Researcher: What surface does this minibinder cover on the nucleoid-associated protein EYO12_01235 from Candidatus Saccharibacteria?

Target: MSKFDQAKMVMQMRKVQKQLAKTVVEVEAGEGAVKIQMTGEQKVKNVEIDPEKVDIENIGELEDWLKDAFRDAIKNSQAEAAEKMKPFLGGGGLGNLGL

Starting binder: DKKELKKKARKIEKKLKKFQKEQIEEVKEEVTDPKELQKKIDEIYDLFNFIHRMIDIFLYNGDNEDEVEAFLKYIEKFL

Folding the sequences together gives this model.
């Protein structure tokens, strides 16, 4: 393991990480009753609940919508992360740094 | 073979932990300001946590076995 090879990997991974931090996925559940924004690093950016679409007598329904929205947000965030990494996985092992 | 890819990923994660320790030790030798030192250590943890998450993302998605192998080869090349 050379110190230059390791520094190169750190730089490349930081570039992908920065790109994912700027990537936002948005999902909905309950016909818009719940909206979630999540970054490509799976950090929750925002959660919105529309009180006009929530039946407070049935909080279980809202809980189900939240679970669906978070599951979808994580799935979409993971797909973005895989997509952003693909350019680095070419035949040479170094790939294109996006230059 | 997903079983072999998980085994390889575990081996690579052990090498990543060793590499992380080396990076932290190097920063401790180079940086004397306590606030700057802590900031750089936090950045190292954040980056390596991200790398471990990327390994999990590729392993979790079964449709991407070729991509899992490519990613693991990419990481291993630098370790």
């Amino acid at each position: 393991m050379s110190k230059f090879d390791q520094a190169k990997m750190v730089m490349q991974m930081r570039k992908v990480q920065k790109q994912l931090a700027k990537t936002v996925v948005e999902v909905e559940a309950g016909e818009g009753a719940v909206k979630i924004q999540m970054t490509g690093e799976q950090k929750v950016k925002n959660v919105e609940i529309d009180p006009e679409k929530v039946d407070i007598e049935n909080i279980g329904e809202l809980e189900d919508w939240l679970k669906d929205a978070f599951r979808d947000a994580i799935k979409n965030s993971q797909a973005e992360a895989a997509e952003k990494m693909k350019p680095f996985l070419g035949g040479g092992g170094l790939g294109n740094l996006g230059l | 073979d997903k079983k072999e890819l998980k085994k390889k990923a575990r081996k690579i994660e052990k090498k990543l932990k060793k590499f992380q320790k080396e990076q932290i030790e190097e920063v401790k030798e180079e940086v004397t300001d306590p606030k700057e030192l802590q900031k750089k250590i936090d950045e190292i943890y954040d980056l390596f946590n991200f790398i471990h998450r990327m390994i999990d993302i590729f392993l979790y998605n079964g449709d991407n076995e070729d991509e899992v192998e490519a990613f693991l080869k990419y990481i291993e090349k630098f370790l």

Modeller: A mostly helical, methionine-rich surface. The binder's second and third helices lie against target M9, V10, M13, M85 and L89, with polar residues such as Q12, R14, Q17 and E41 nearby. All structures and effects on binding here are computed, not measured. Each mutant is compared with the template, the best design so far.

Researcher: What does Q23Y+F71Y do?

Modeller: Affinity is expected to stay about the same. In the binder's first helix, Y23 reaches target V10, where glutamine has no lasting contact. In the third, Y71 keeps phenylalanine's contacts with target M13, M85 and L89, but binder F58 loses L89. Neither replacement is kept.

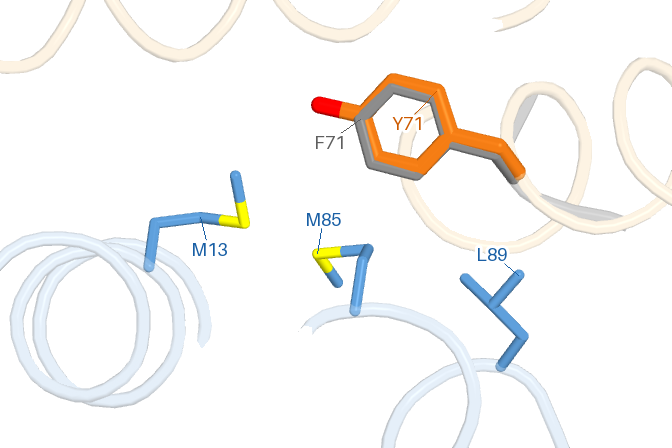
F71Y beside target M13, M85 and L89, with the old side chain gray, the new one orange and target residues blue. Throughout, dashed lines are the polar contacts of just the one model drawn; only those that persist from model to model count as bonds in the text.

Researcher: And Y74Q, in the third helix?

Modeller: That is expected to reduce affinity. Binder Y74 hydrogen-bonds to target Q12 and rests against it, M85, F88 and L89. Glutamine retains only F88, and probably cannot replace a broad ring on this greasy patch.

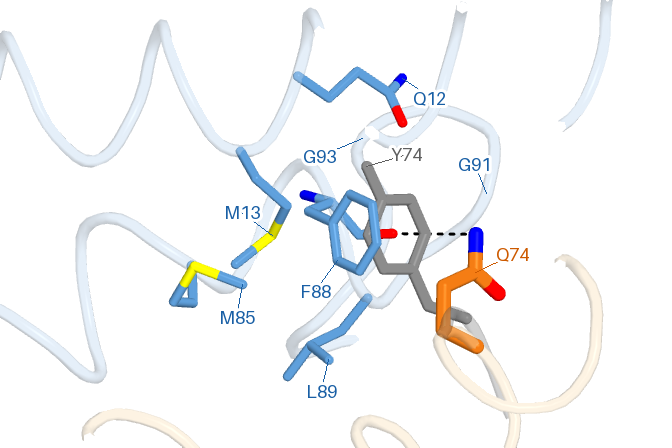
Y74Q with target Q12, M85, F88 and L89.

Researcher: How about Y60L, in the second helix?

Modeller: Little change in affinity is predicted, so the template stands. Tyrosine only grazes target Q78 and leucine makes no consistent contact, suggesting there is little to lose here.

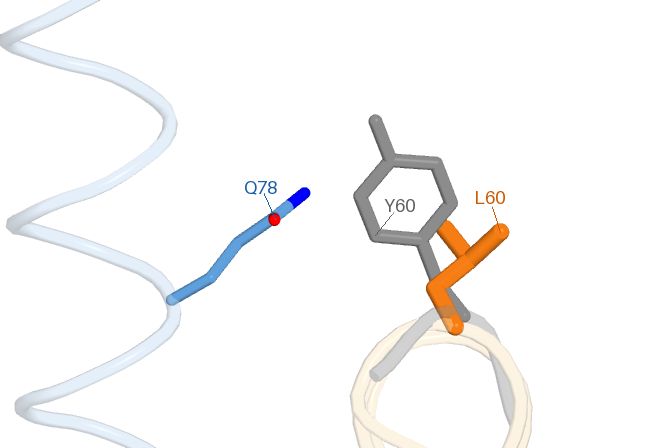
Y60L near target Q78.

Researcher: What happens with M54L+Y74F?

Modeller: The pair is expected to reduce affinity. Binder M54 nestles against target A81 and M85, which the branched leucine only brushes. F74 keeps target F88 and L89 and adds M13, but loses M85 and, lacking a hydroxyl, the Q12 hydrogen bond. Either replacement could be responsible.

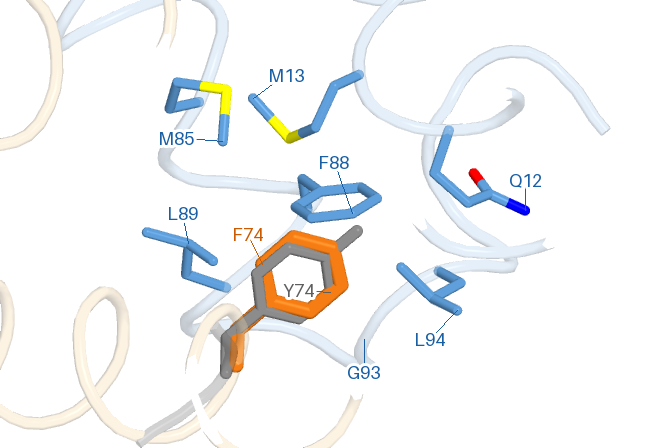
Y74F among target Q12, M13, M85, F88 and L89.

Researcher: And E22D+F50Y?

Modeller: A large reduction in affinity is expected, and the binder cannot be placed reliably on the target. In the template, binder E22 only skims target Q6, while F50 sits against M13, V16, Q17 and L20. That makes position 50 the likelier cause, though this mutant cannot separate them.

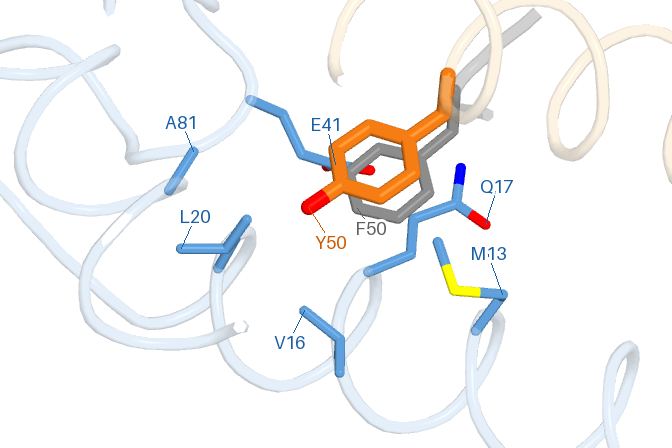
F50Y with target M13, V16, Q17 and L20.

Researcher: What about D46E+K77A?

Modeller: Expected affinity is essentially unchanged, and neither replacement is adopted. Binder D46 hydrogen-bonds to target Q17 but lies near the like-charged E41; the longer glutamate just brushes Q17. Alanine gives up binder K77's hydrogen bond to the backbone of target G92. Those bonds may be worth little, or their loss may be offset.

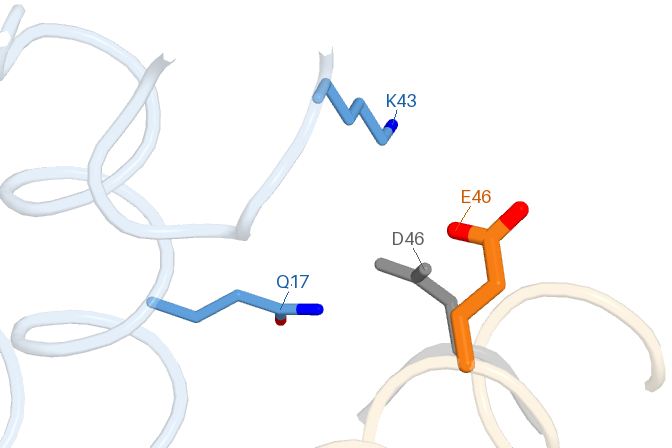
D46E near target Q17 and K43.

Researcher: How does I57L fare?

Modeller: It is expected to reduce affinity. Leucine keeps isoleucine's contact with target Q78 and adds A81, while binder Y74 loses target M85. The shifted branch may disturb the fit, but the contacts give no clear explanation.

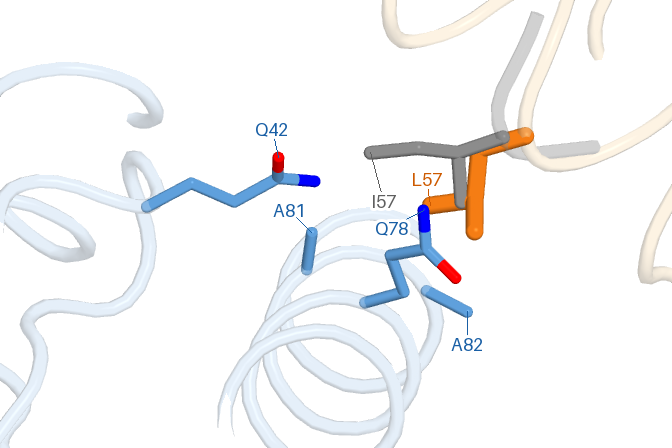
I57L beside target Q78, A81 and A82.

Researcher: And I51K+I57T?

Modeller: This mutant is expected to reduce affinity sharply. K51 keeps isoleucine's contact with target M13 and adds M9, while T57 touches target A81 as well as Q78. Despite those additions, putting a charge among methionines and a polar group at 57 probably carries a cost. Their separate shares are unknown.

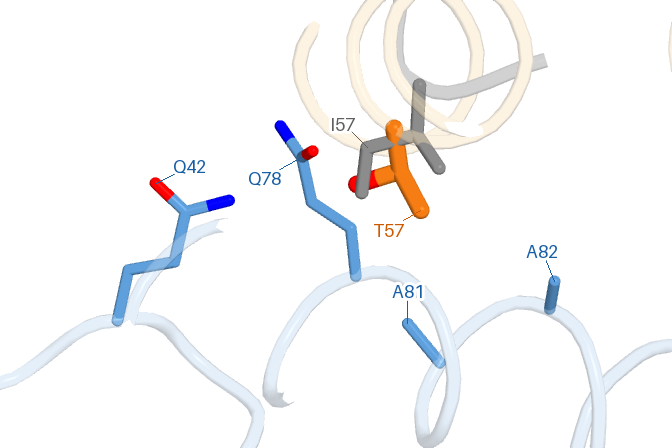
I57T with target Q78, A81 and A82.

Researcher: What does L47E do?

Modeller: Reduced affinity is the prediction. Binder L47 lies against target V10, M13 and R14. Glutamate forms a salt bridge with R14 but loses M13, and binder D46 loses its hydrogen bond to Q17. The ion pair apparently does not repay those losses.

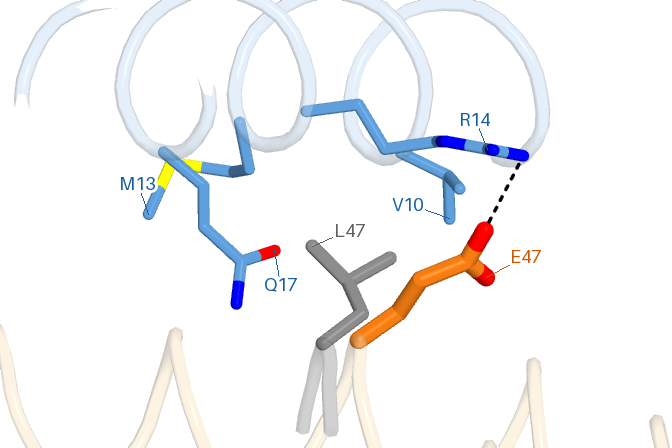
L47E facing target V10, M13 and R14.

Researcher: And Y74S?

Modeller: Serine is expected to reduce affinity. It only grazes target F88 and L89, and tyrosine's contacts with Q12 and M85 disappear. A hydroxyl seems of little use without the ring that carries it out to Q12.

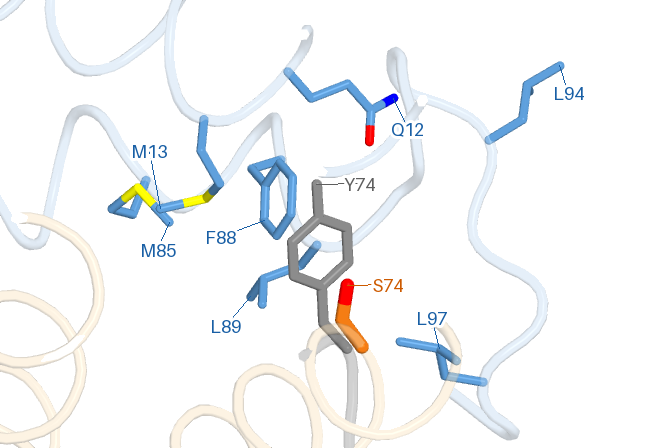
Y74S with target Q12, M85, F88 and L89.

Researcher: What about D46S+R53M?

Modeller: Together they are expected to enhance affinity, and this mutant becomes the template. Binder S46 hydrogen-bonds to target Q17, now with a backbone bond too, and removes the negative charge near target E41. M53 settles against E41, which arginine hardly reaches. Less repulsion and closer packing could both help, but neither replacement is assessed alone.

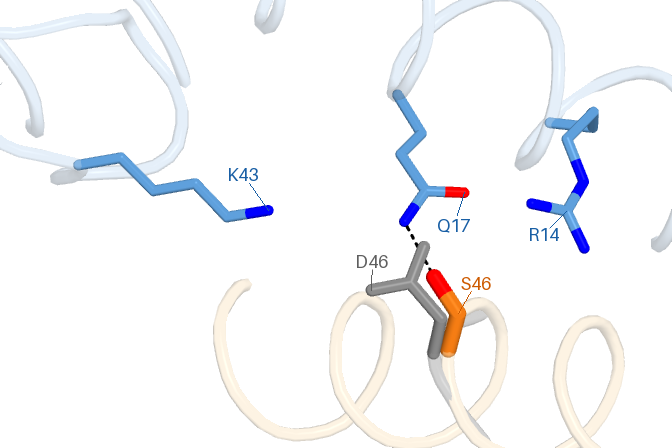
D46S near target R14, Q17 and K43.

Researcher: What does F50Y do by itself on that template?

Modeller: It is expected to reduce affinity greatly. Tyrosine keeps target Q17 and L20 but loses M13 and V16, and binder M53 comes away from E41. The added hydroxyl probably fits poorly in this largely nonpolar site, which could also explain E22D+F50Y.

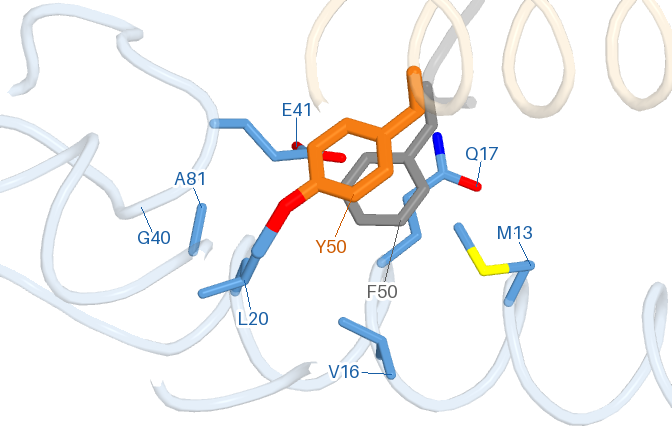
F50Y among target M13, V16, Q17, L20 and E41.

Researcher: And F78A, near the binder's C-terminus?

Modeller: Alanine is expected to enhance affinity, so it joins S46 and M53 in the template. It gives up phenylalanine's contact with target D5, keeps M9 and the backbone hydrogen bond to Q6, and now rests against Q6 too. Binder I51 gains target M9, M54 gains M13 and K77 gains D5. Removing the ring may let the helices sit closer to the target.

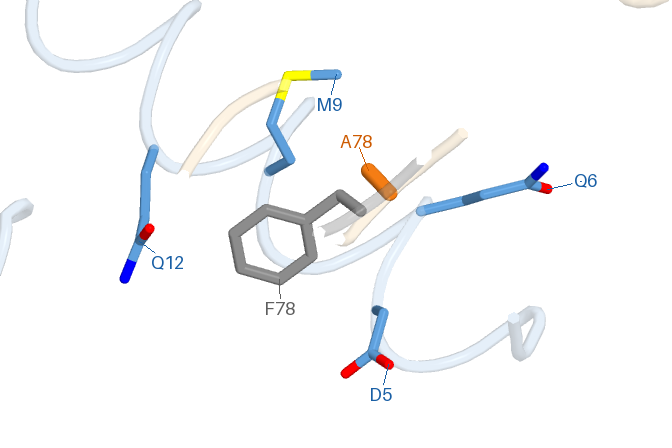
F78A beside target D5, Q6 and M9.

Researcher: How does F19W+M54F compare?

Modeller: Affinity is expected to fall. Binder W19 adds target M9 to phenylalanine's Q6 and V10, and F54 adds V16 to methionine's M13, A81 and M85. Binder L47, however, loses M13. One or both larger side chains may crowd the interface.

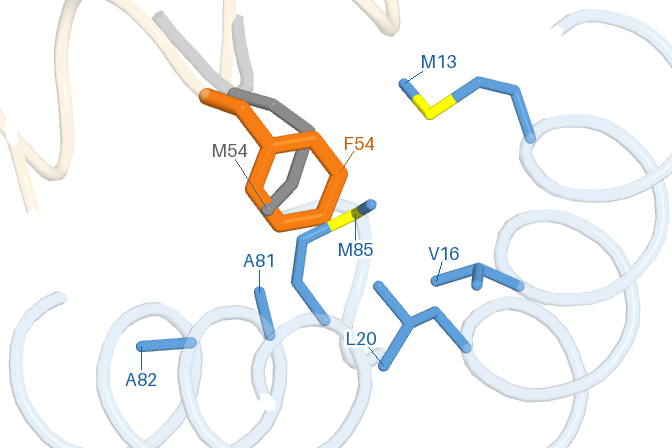
M54F with target M13, V16, A81 and M85.

Researcher: And L47M?

Modeller: The predictions point to reduced affinity. Methionine keeps target V10 and R14 but, like glutamate, loses M13, and binder K77 loses target D5. Being hydrophobic seems insufficient here; leucine's branched shape probably matters.

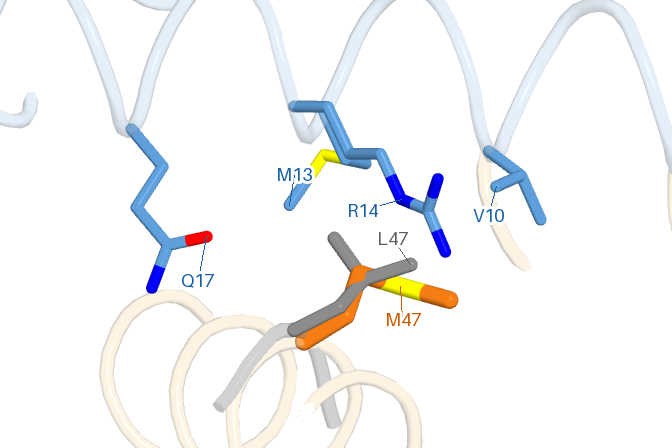
L47M facing target V10, M13 and R14.

Researcher: What about I51F+F71G?

Modeller: A steep reduction in affinity is expected. F51 touches target M9 and M13, as isoleucine does. Glycine removes the ring that covers target M85 and L89, and binder F58, Y74 and K77 lose A82, M85 and D5, respectively. A cavity and a less stable helix are plausible causes, though F51 may contribute.

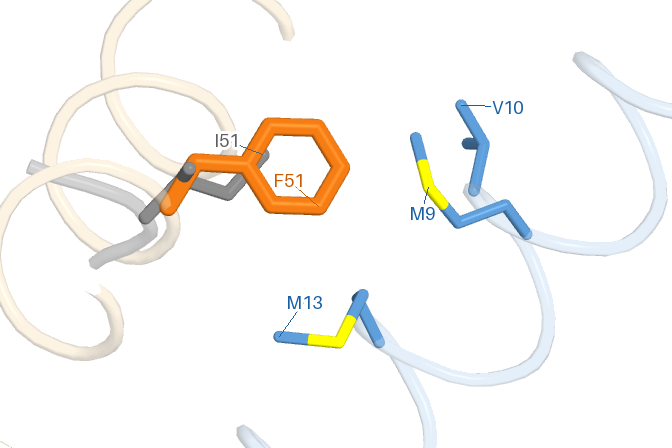
I51F beside target M9, V10 and M13.

Researcher: And F58Y?

Modeller: It is expected to leave affinity much as it is, and is not kept. Tyrosine retains target A82 and M85 but loses L89. Binder Y74 gains target M13 while A78 loses its packing against Q6, so the shifts may balance out.

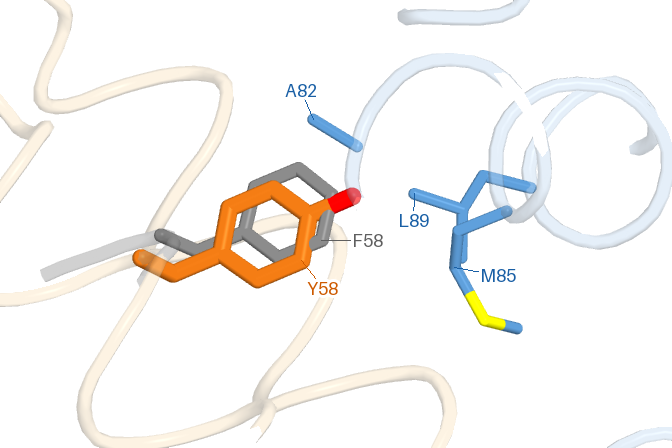
F58Y with target A82, M85 and L89.

Researcher: Which design comes out best overall?

Modeller: The one carrying D46S+R53M+F78A. It is expected to enhance affinity over the starting binder, and its interface is predicted with confidence.

Best design: DKKELKKKARKIEKKLKKFQKEQIEEVKEEVTDPKELQKKIDEIYSLFNFIHMMIDIFLYNGDNEDEVEAFLKYIEKAL

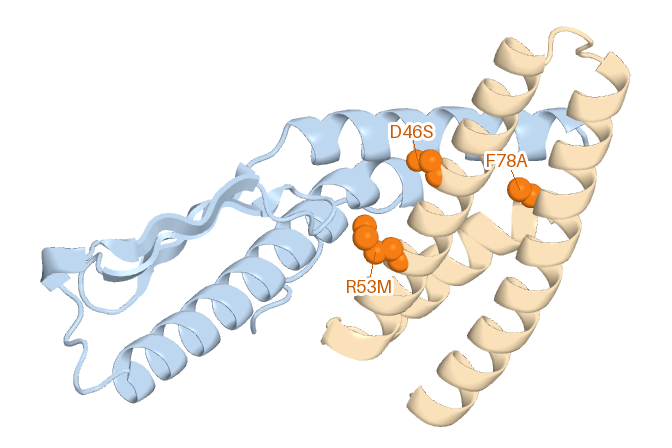
The final complex, with the target pale blue, the binder pale orange and side chains that differ from the start as orange spheres.

Researcher: So what does this target want from a binder?

Modeller: The predictions favor closely fitted nonpolar side chains over target M9, M13, V16, M85 and L89. The clearest preferences on the binder are phenylalanine at 50, leucine at 47, isoleucine at 57 and tyrosine at 74, whose ring covers the greasy patch while its hydroxyl reaches target Q12. Binder I51, M54 and F71 also look worth keeping, though that evidence comes from paired replacements. Tyrosine appears tolerated at 58 and 71.

Around that core, the predictions favor a small residue at 78, and serine at 46 together with methionine at 53, facing target Q17 and E41. They argue against a hydroxyl on the ring at 50, smaller polar residues at 74, and charge in place of the hydrophobic side chains that meet target M13. Extra contacts alone are no reason to expect higher affinity.